Engineer: The target is acyl-coenzyme A thioesterase THEM4.

Its sequence is: MTLKAFQDFYPDDVSHCYGCGRLNAEGLQIKSFWDGEESVCHFRPRPYHTALPGYVYGGLIASLIDCHATGTAAAARHREENRAMGTEPPLRFVTASLHVDYLAPTPIAAVLELRGRVREIKGRKVSVAVTLSADGSLCARGEVVAVQMPPDWMEKLKLKGSRGPGVKGSSEKLPDSE

The starting minibinder is: SAREFLKARGVTDEELAAMSEKEKDRLYQEAQYALLLKVQAQGLSPAEVRKRFAQEMKEFTAVVYSQ

Predicted starting complex, target first:
């Protein structure tokens, strides 16, 4: 049995994300896993992830929540379909909305734990609630809506990139931080 | 069990001391699944799994980044 995180199963074309892309050597490359009905990810901040001295930058917190939630959405969709991650056809998700409440300062010397729970799966949308805790203390929470990209999303991106602005009338989005 | 994970992967103390911070970060992320699975196998309640896994990752940090 292969020990792979949710993000390790992503197709290559969606594996370049700053936060979780396994093919982005300059990125954070976070890894997320199931723990029962919750998803979990641990992250160790580096000194340069700071905003105010001693505390983690809120944009990094948002990036971690975003990427953990999008991975949870992909994994949850596979569970709903009763098939393992890595099976065809691959599911690709992008963030449709990200809401973060910053509840307490997040110490930079702490181990961060993100935990996700699926709130709803409806059509192509998966809603995920995420908590971020530092050494057991809740510091932030997020609500994320992830949307499954259609199978031809890459073809649509190529056409958009080779044409002028305003050509697309679909609801598809470019891949983001997941 | 940080030491058990490192031994199983063939990482010596000398190799660990020579790793860059980026290499240690990758090892940290990879270790999560092995450590989580070990904790999950112990018949603990979900709350106990959360606490024990967090403890394991904190101890892993102390071992790997204390070099």
């Amino acid at each position: 049995m292969t020990l792979k995180a949710f993000q390790d199963f992503y197709p290559d074309d969606v594996s370049h994300c700053y936060g979780c892309g396994r093919l982005n050597a300059e990125g954070l490359q976070i890894k997320s896993f199931w723990d029962g009905e919750e998803s979990v990810c641990h992250f160790r901040p580096r000194p340069y992830h700071t905003a105010l001295p001693g505390y983690v930058y809120g944009g990094l917190i948002a990036s971690l929540i975003d990427c953990h939630a999008t991975g949870t959405a992909a994994a949850a969709r596979h569970r709903e379909e009763n098939r393992a991650m890595g099976t065809e056809p691959p599911l690709r998700f992008v963030t449709a909305s990200l809401h973060v409440d910053y509840l307490a300062p997040t110490p930079i010397a702490a181990v961060l734990e993100l935990r996700g729970r699926v709130r709803e799966i409806k059509g192509r949308k998966v809603s995920v609630a995420v908590t971020l805790s530092a050494d057991g203390s809740l510091c932030a929470r997020g609500e994320v809506v992830a949307v499954q990209m259609p199978p031809d999303w890459m073809e649509k991106l190529k056409l958009k990139g080779s044409r002028g602005p305003g050509v697309k009338g679909s609801s598809e989005k470019l891949p983001d931080s997941e | 069990s940080a030491r058990e994970f490192l031994k199983a992967r063939g990482v010596t103390d000398e190799e660990l001391a020579a790793m860059s911070e980026k290499e240690k970060d990758r090892l940290y992320q990879e270790a999560q699944y092995a450590l989580l699975l070990k904790v999950q196998a112990q018949g603990l309640s979900p709350a106990e799994v959360r606490k024990r896994f967090a403890q394991e990752m904190k101890e892993f940090t102390a071992v790997v980044y204390s070099q």

Analyst: All structures and binding effects discussed here are computed predictions, not measurements.

Engineer: The binder's Q29, in helix 3, rests against target I30 and K31 and hydrogen-bonds to the backbone of K31 and H42. Does Q29E improve predicted binding, or is it a liability?

Analyst: It's predicted to be a serious liability. Glutamate still touches target K31 but makes neither hydrogen bond. Although similar to glutamine in shape, it lacks the amide NH2 that can donate to backbone carbonyls, which probably explains the loss.

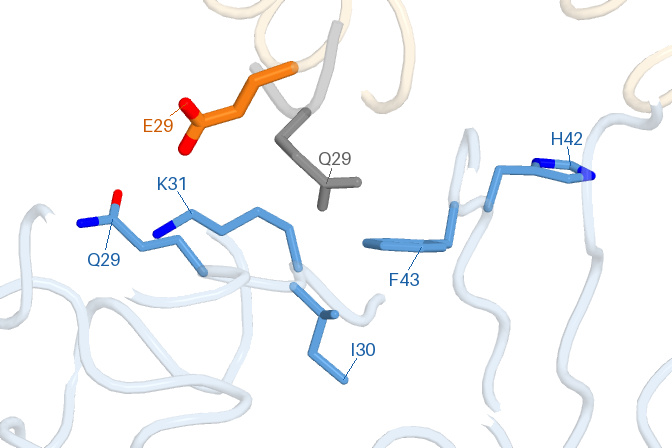
Binder mutation Q29E, with the old side chain gray, the new one orange, and target residues, including I30, K31 and H42, blue. These views use one predicted model apiece and draw its polar contacts as dashes; the text follows the consensus of the predictions, so the two can differ.

Engineer: Q29I replaces the same backbone-bonding glutamine with a hydrophobic residue. Is binding gained or reduced?

Analyst: Sharply reduced, by prediction. Of the original contacts, isoleucine keeps only the packing against target K31. Its side chain cannot hydrogen-bond, so it likely leaves the target's backbone groups without a partner.

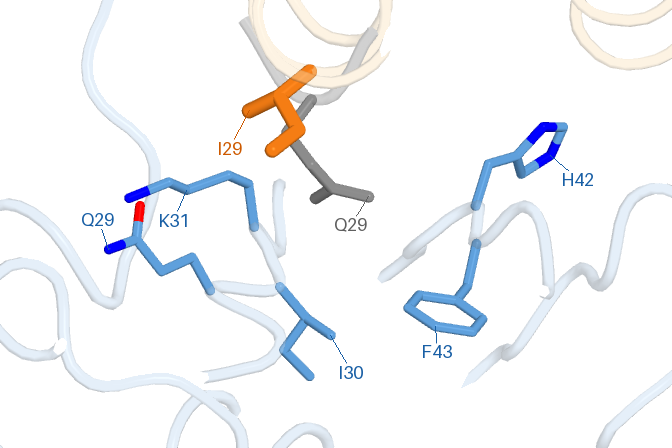
Binder mutation Q29I beside target I30, K31 and H42.

Engineer: Binder D25, also in helix 3, forms a salt bridge with target R46. Would you tag the D25Y variant better, worse or a tie?

Analyst: Far worse in predicted binding. The tyrosine cannot be placed reliably, so its contacts are unknown. Trading a small negative partner for a bulky neutral ring plausibly removes an anchor at that arginine.

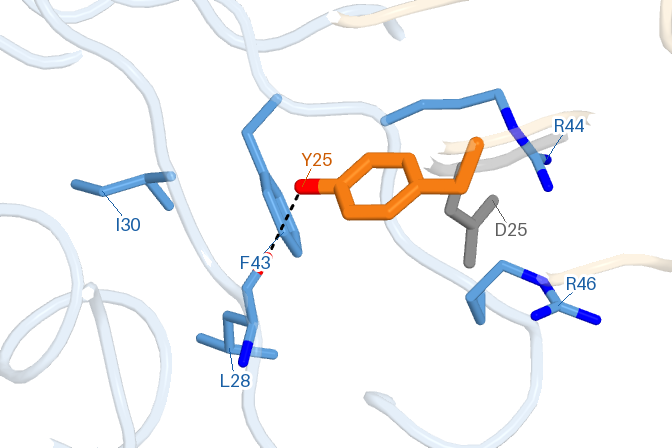
Binder mutation D25Y beside target F43, R44 and R46.

Engineer: Binder T61, in helix 4, only grazes target R44 and V111, and binder Q67, at the tail, has no stable contact. What is the expected binding outcome of T61S/Q67N?

Analyst: Probably improved binding, and this variant becomes the parent sequence. S61 hydrogen-bonds to target R44, while N67 remains unengaged. Unbranched serine may orient its hydroxyl more freely, but the mutations come together, so neither can take sole credit.

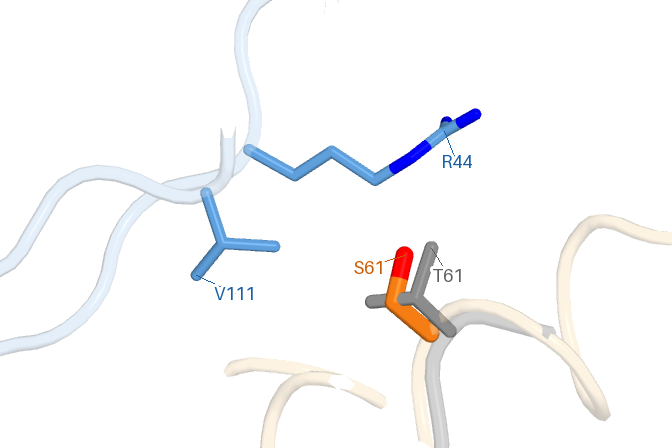
Binder mutation T61S beside target R44 and V111.

Engineer: Q29Y puts a ring where the binder's glutamine bonds to the backbone of target K31 and H42. Should it go into the affinity-maturation round?

Analyst: No; it's predicted to undermine binding severely. Tyrosine lies against the target's Q29, I30 and K31 but loses both bonds. Neighboring contacts go too, including the salt bridge from binder K22 to target E26, suggesting that the ring disturbs how the helix sits.

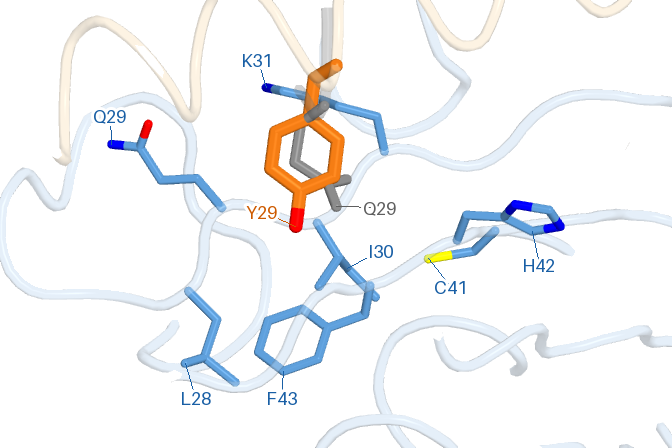
Binder mutation Q29Y beside target Q29, I30, K31 and H42.

Engineer: In helix 3, binder R26 hydrogen-bonds to target Q29 and the A25 backbone. Binder Q32 bonds to the backbone of target K31 and H42 and leans on F33 and H42. Does R26L/Q32M improve binding, or is it a liability?

Analyst: It's a major predicted liability. Neither new side chain has a dependable modelled position. Both replace polar groups with hydrophobic ones, so lost hydrogen bonds are a likely cause, though their effects cannot be separated.

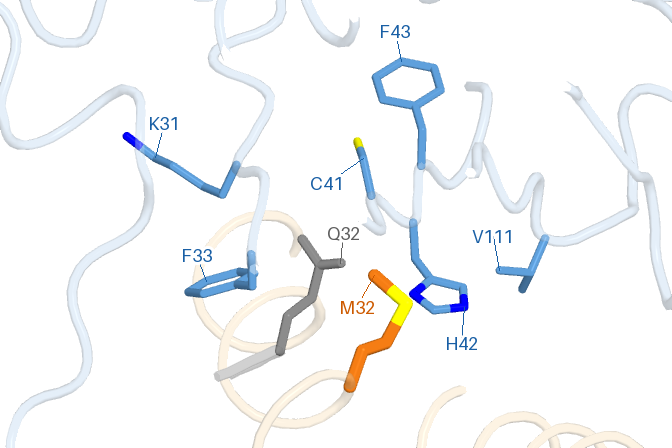
Binder mutation Q32M beside target K31, F33 and H42.

Engineer: Back at binder Q29, with its bonds to the target's K31 and H42 backbone, is binding gained or reduced with Q29W?

Analyst: Predicted binding is greatly reduced. Tryptophan touches target Q29 and K31 without either bond, and the same neighboring contacts disappear as with tyrosine. New salt bridges, from binder E21 to target R44 and binder K58 to target D135, don't compensate. Bulk seems a poor substitute for the amide.

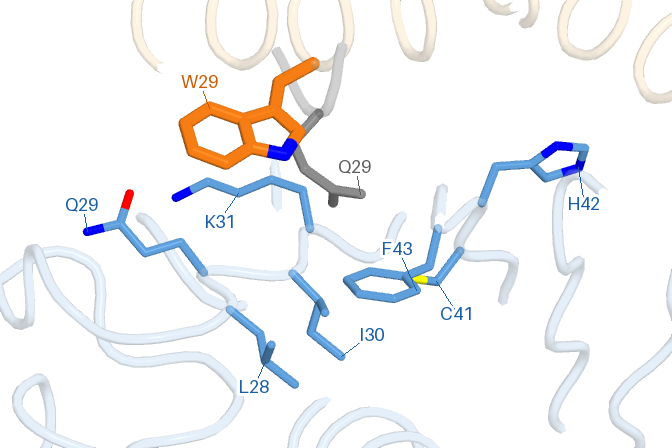
Binder mutation Q29W beside target Q29, K31 and H42.

Engineer: Binder Q40, late in helix 3, hydrogen-bonds to target D35. Is the Q40R variant better, worse or a tie?

Analyst: A predicted tie, so the parent sequence keeps Q40. Arginine forms a salt bridge with target D35. Exchanging one polar interaction for another may gain little, since pairing charges costs them some favorable contact with water.

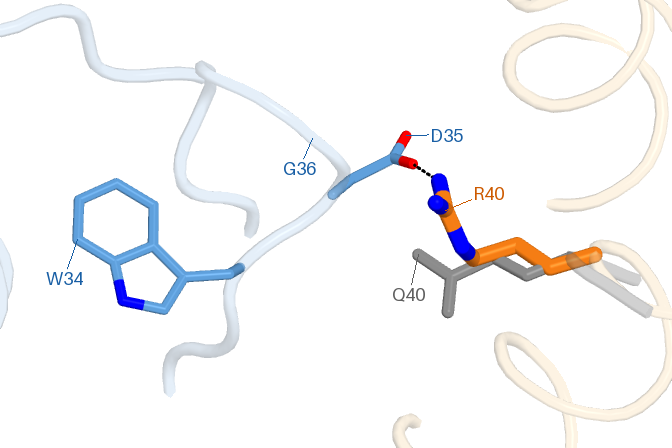
Binder mutation Q40R beside target W34, D35 and G36.

Engineer: Binder Y28, in helix 3, nestles against target H42, F43 and R44. What binding outcome do you expect from Y28F?

Analyst: Probably stronger binding, and F28 joins the parent sequence. Phenylalanine keeps those contacts and adds target V111, while binder Q32 gains another hydrogen bond to target H42. Removing the hydroxyl likely lets the ring settle against the nonpolar valine.

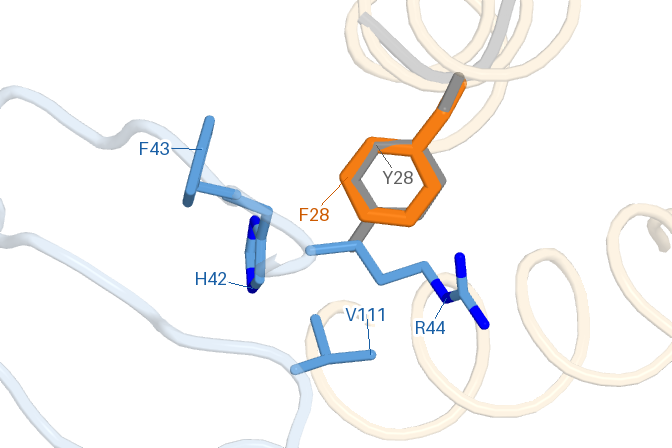
Binder mutation Y28F beside target H42, F43, R44 and V111.

Engineer: Binder F53, in helix 4, covers V40 and H42 on a target strand. Does F53T belong in the affinity-maturation round?

Analyst: No; it's expected to weaken binding. Threonine only brushes target H42 and R115 and no longer reaches V40, and binder Q29 loses its contact with target I30. The short polar side chain probably cannot cover the surface that the ring does.

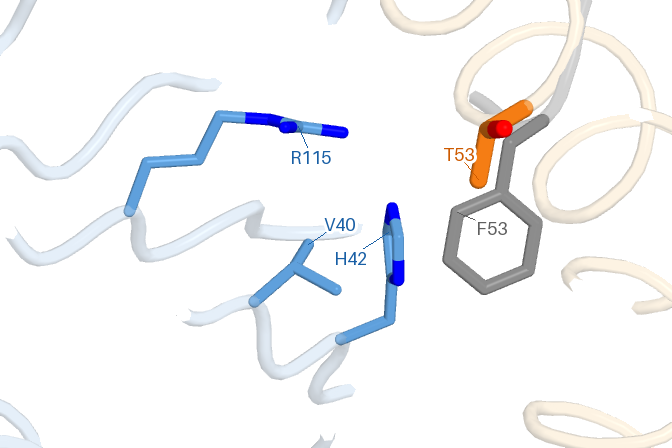
Binder mutation F53T beside target V40, H42 and R115.

Engineer: Binder Y65, near the end of helix 4, lies against target R44. Does Y65W help binding, or is it a liability?

Analyst: Neither; it's predicted to be neutral, and Y65 stays. Tryptophan rests on the same arginine. Either aromatic face can presumably serve, and the larger ring finds no additional partner.

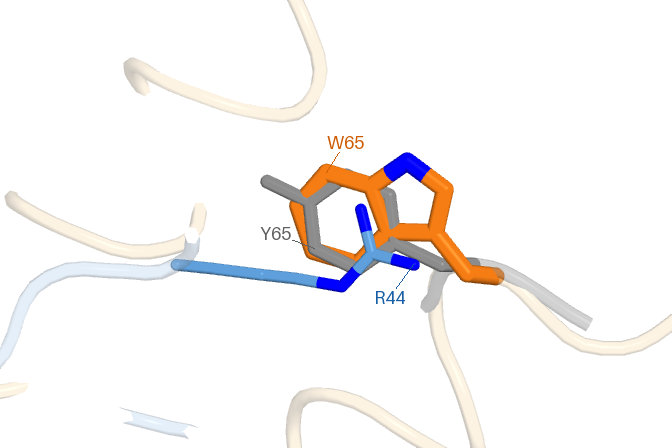
Binder mutation Y65W beside target R44.

Engineer: Y65F instead removes the hydroxyl from that ring on target R44. Is binding gained or reduced?

Analyst: Neither; computed binding is about the same, so the parent sequence stands. Phenylalanine also keeps the contact, which suggests that the hydroxyl contributes little here.

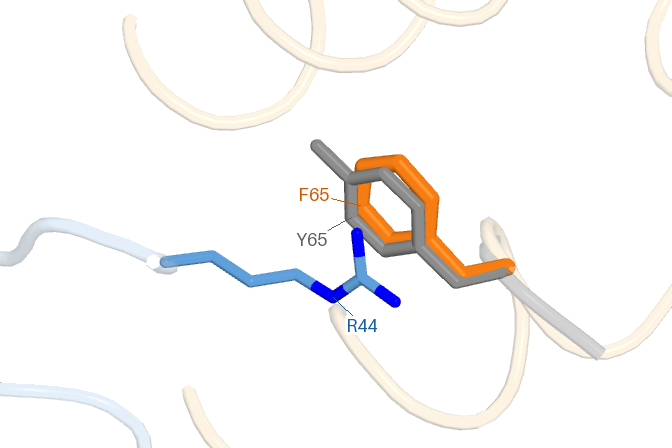
Binder mutation Y65F beside target R44.

Engineer: Binder K22, early in helix 3, pairs with target E26 and bonds to the A25 backbone, while binder Q29 holds the backbone of target K31 and H42. Tag K22N/Q29Y as better, worse or a tie.

Analyst: Worse, by prediction. N22 hydrogen-bonds to target R46. Y29 touches target Q29, I30 and K31 and bonds to the L28 backbone, which apparently doesn't replace the glutamine's bonds. The drop is milder than for Q29Y alone, but the parent sequence has changed too, so a partial rescue by K22N is uncertain.

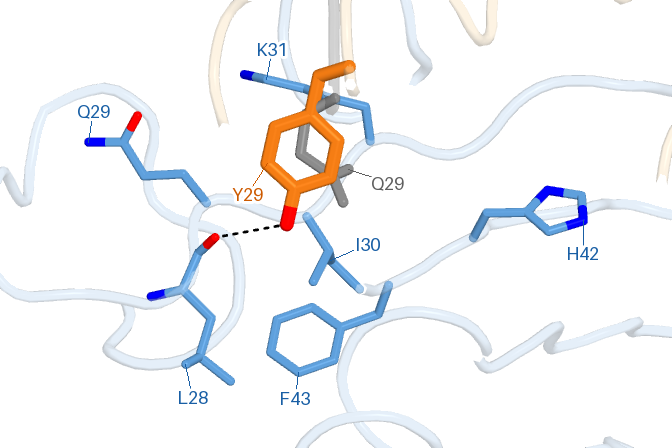
Binder mutation Q29Y beside target L28, Q29, I30 and K31.

Engineer: Binder R26 touches and hydrogen-bonds to target Q29. Binder R50, in helix 4, forms a salt bridge with target E38 and rests on R115, with R117 nearby. What is the expected outcome of R26Y/R50E?

Analyst: Probably greatly diminished binding. Y26 hardly reaches target Q29. E50 pairs with target R115 but sits near the negative E38 and E113, and binder Q32 loses some of its hydrogen bonding. Charge repulsion may contribute, though this variant isolates neither mutation.

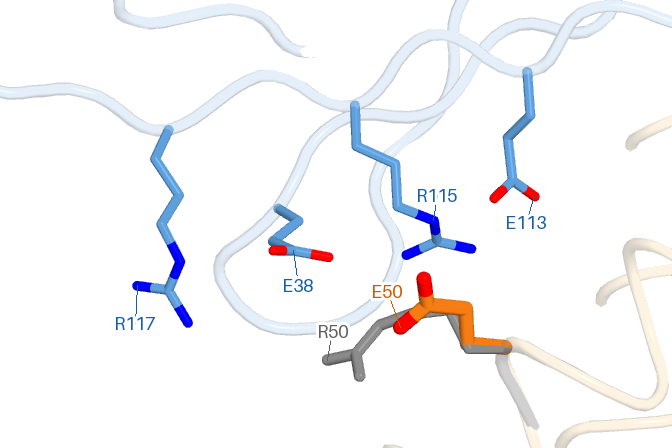
Binder mutation R50E beside target E38, E113, R115 and R117.

Engineer: Binder V49, in helix 4, makes only glancing contact with target D35. Should V49I go into affinity maturation?

Analyst: It's optional; predicted binding seems unaffected, and the parent sequence keeps valine. Isoleucine also just skims target D35. An extra carbon probably offers little beside a charged residue at the edge of the interface.

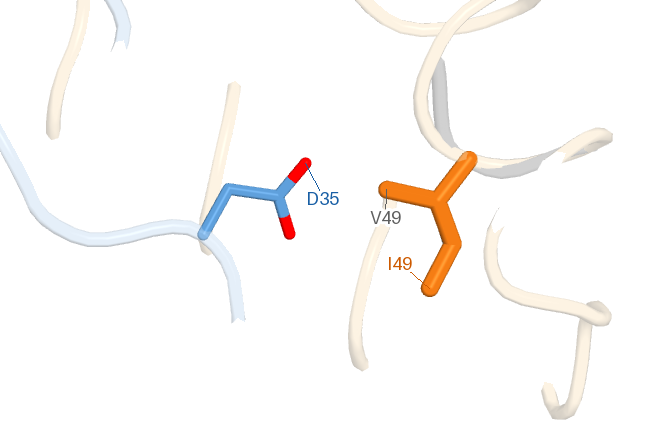
Binder mutation V49I beside target D35.

Engineer: Binder Q32 hydrogen-bonds to target K31 and H42 and touches F33, while binder M57, in helix 4, rests on that same histidine. Does Q32S/M57T improve binding, or is it a liability?

Analyst: It's a large liability in the predictions. T57 still contacts target H42, but S32 scarcely reaches target F33 or H42 and loses the hydrogen bonds. Binder F28 also loses touch with target V111. Serine is probably too short to bridge the gap, although M57T may share the blame.

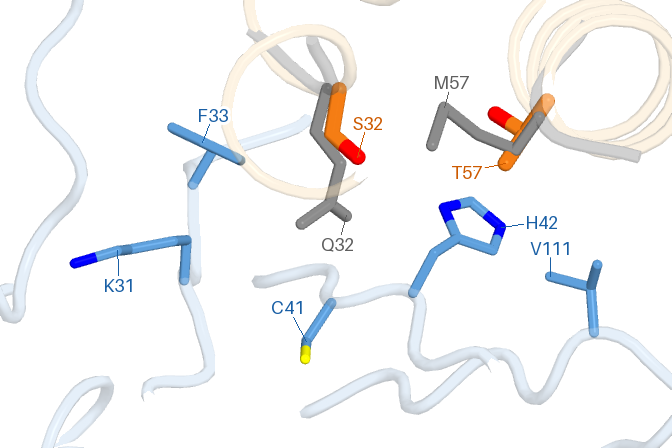
Binder mutations Q32S/M57T beside target K31, F33, H42 and V111.

Engineer: R26N shortens the binder arginine that touches and hydrogen-bonds to target Q29. Is binding gained or reduced?

Analyst: Neither; it's essentially unchanged in the model, and R26 stays. Asparagine makes little contact, but binder K22 leaves target E26 and bonds to target Q29 and the G27 backbone, perhaps compensating. This tolerance casts suspicion on Q32M and R50E in the earlier pairs, though leucine or tyrosine at position 26 could carry costs of their own.

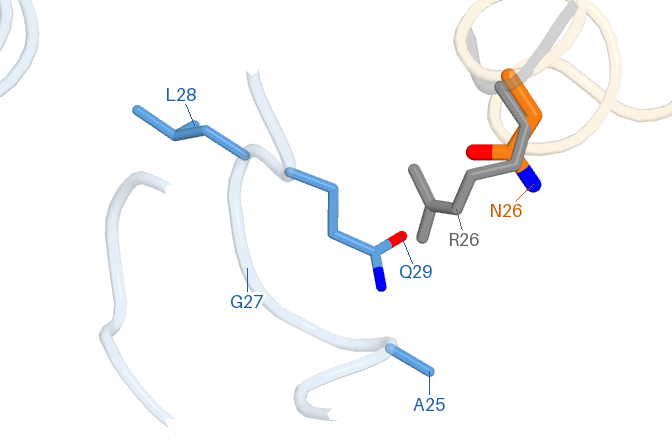
Binder mutation R26N beside target A25, G27, L28 and Q29.

Engineer: Binder Y33, in helix 3, lies against target L3, K4 and F33. Is the Y33G variant better, worse or a tie?

Analyst: Better in predicted binding, and G33 enters the parent sequence. Glycine makes a backbone-to-backbone hydrogen bond with target L3, and the backbone of binder A34 bonds to target T2. Binder L36 shifts from target D35 to the more hydrophobic L3 and F33. Glycine usually destabilizes a helix, but removing the ring seems to let the target's N-terminal segment draw closer.

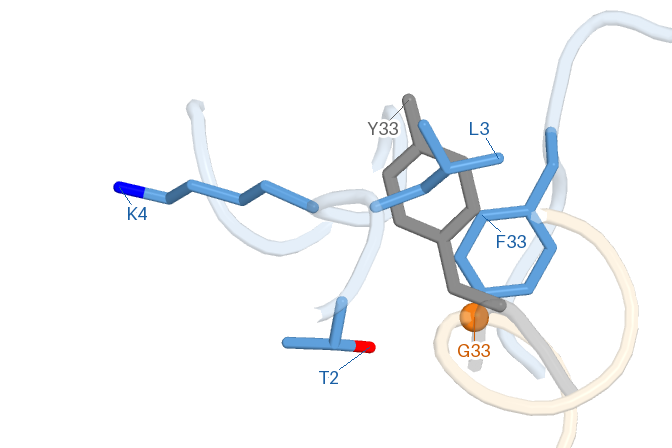
Binder mutation Y33G beside target T2, L3, K4 and F33.

Engineer: Which variant is best overall?

Analyst: The one carrying Y28F/Y33G/T61S/Q67N, which is predicted to bind far better than the start and has a confidently modelled interface.

Its sequence is: SAREFLKARGVTDEELAAMSEKEKDRLFQEAQGALLLKVQAQGLSPAEVRKRFAQEMKEFSAVVYSN

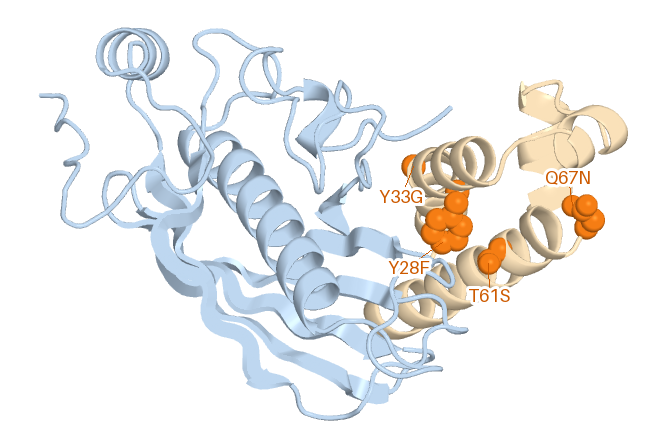
The whole final complex, with the target pale blue, the binder pale orange, and side chains that differ from the start as orange spheres.

Engineer: What does this target want from a binder?

Analyst: The predictions favor glutamines at binder positions 29 and 32, with amides that reach the backbone of target K31 and H42. The case is clearest at 29, where acidic, branched and aromatic replacements all fare badly; Q32 changes only in paired mutations.

Around those glutamines, they favor aspartate at 25 for target R46, phenylalanine at 28 for the patch around target H42 and V111, and a large hydrophobic ring at 53 over target V40 and H42. Glycine at 33 appears to make room for the target's N-terminus, which meets binder L36 and L37. Serine at 61 offers target R44 a hydrogen bond, though its predicted benefit is seen only together with Q67N.

There is latitude elsewhere on the binder: arginine or asparagine at 26, glutamine or arginine at 40, valine or isoleucine at 49, and tyrosine, phenylalanine or tryptophan at 65. The predictions argue against losing the central amides, putting a bulky neutral residue at 25, shrinking 53 to a small polar residue and, less certainly, placing a negative charge at 50 near target E38 and E113.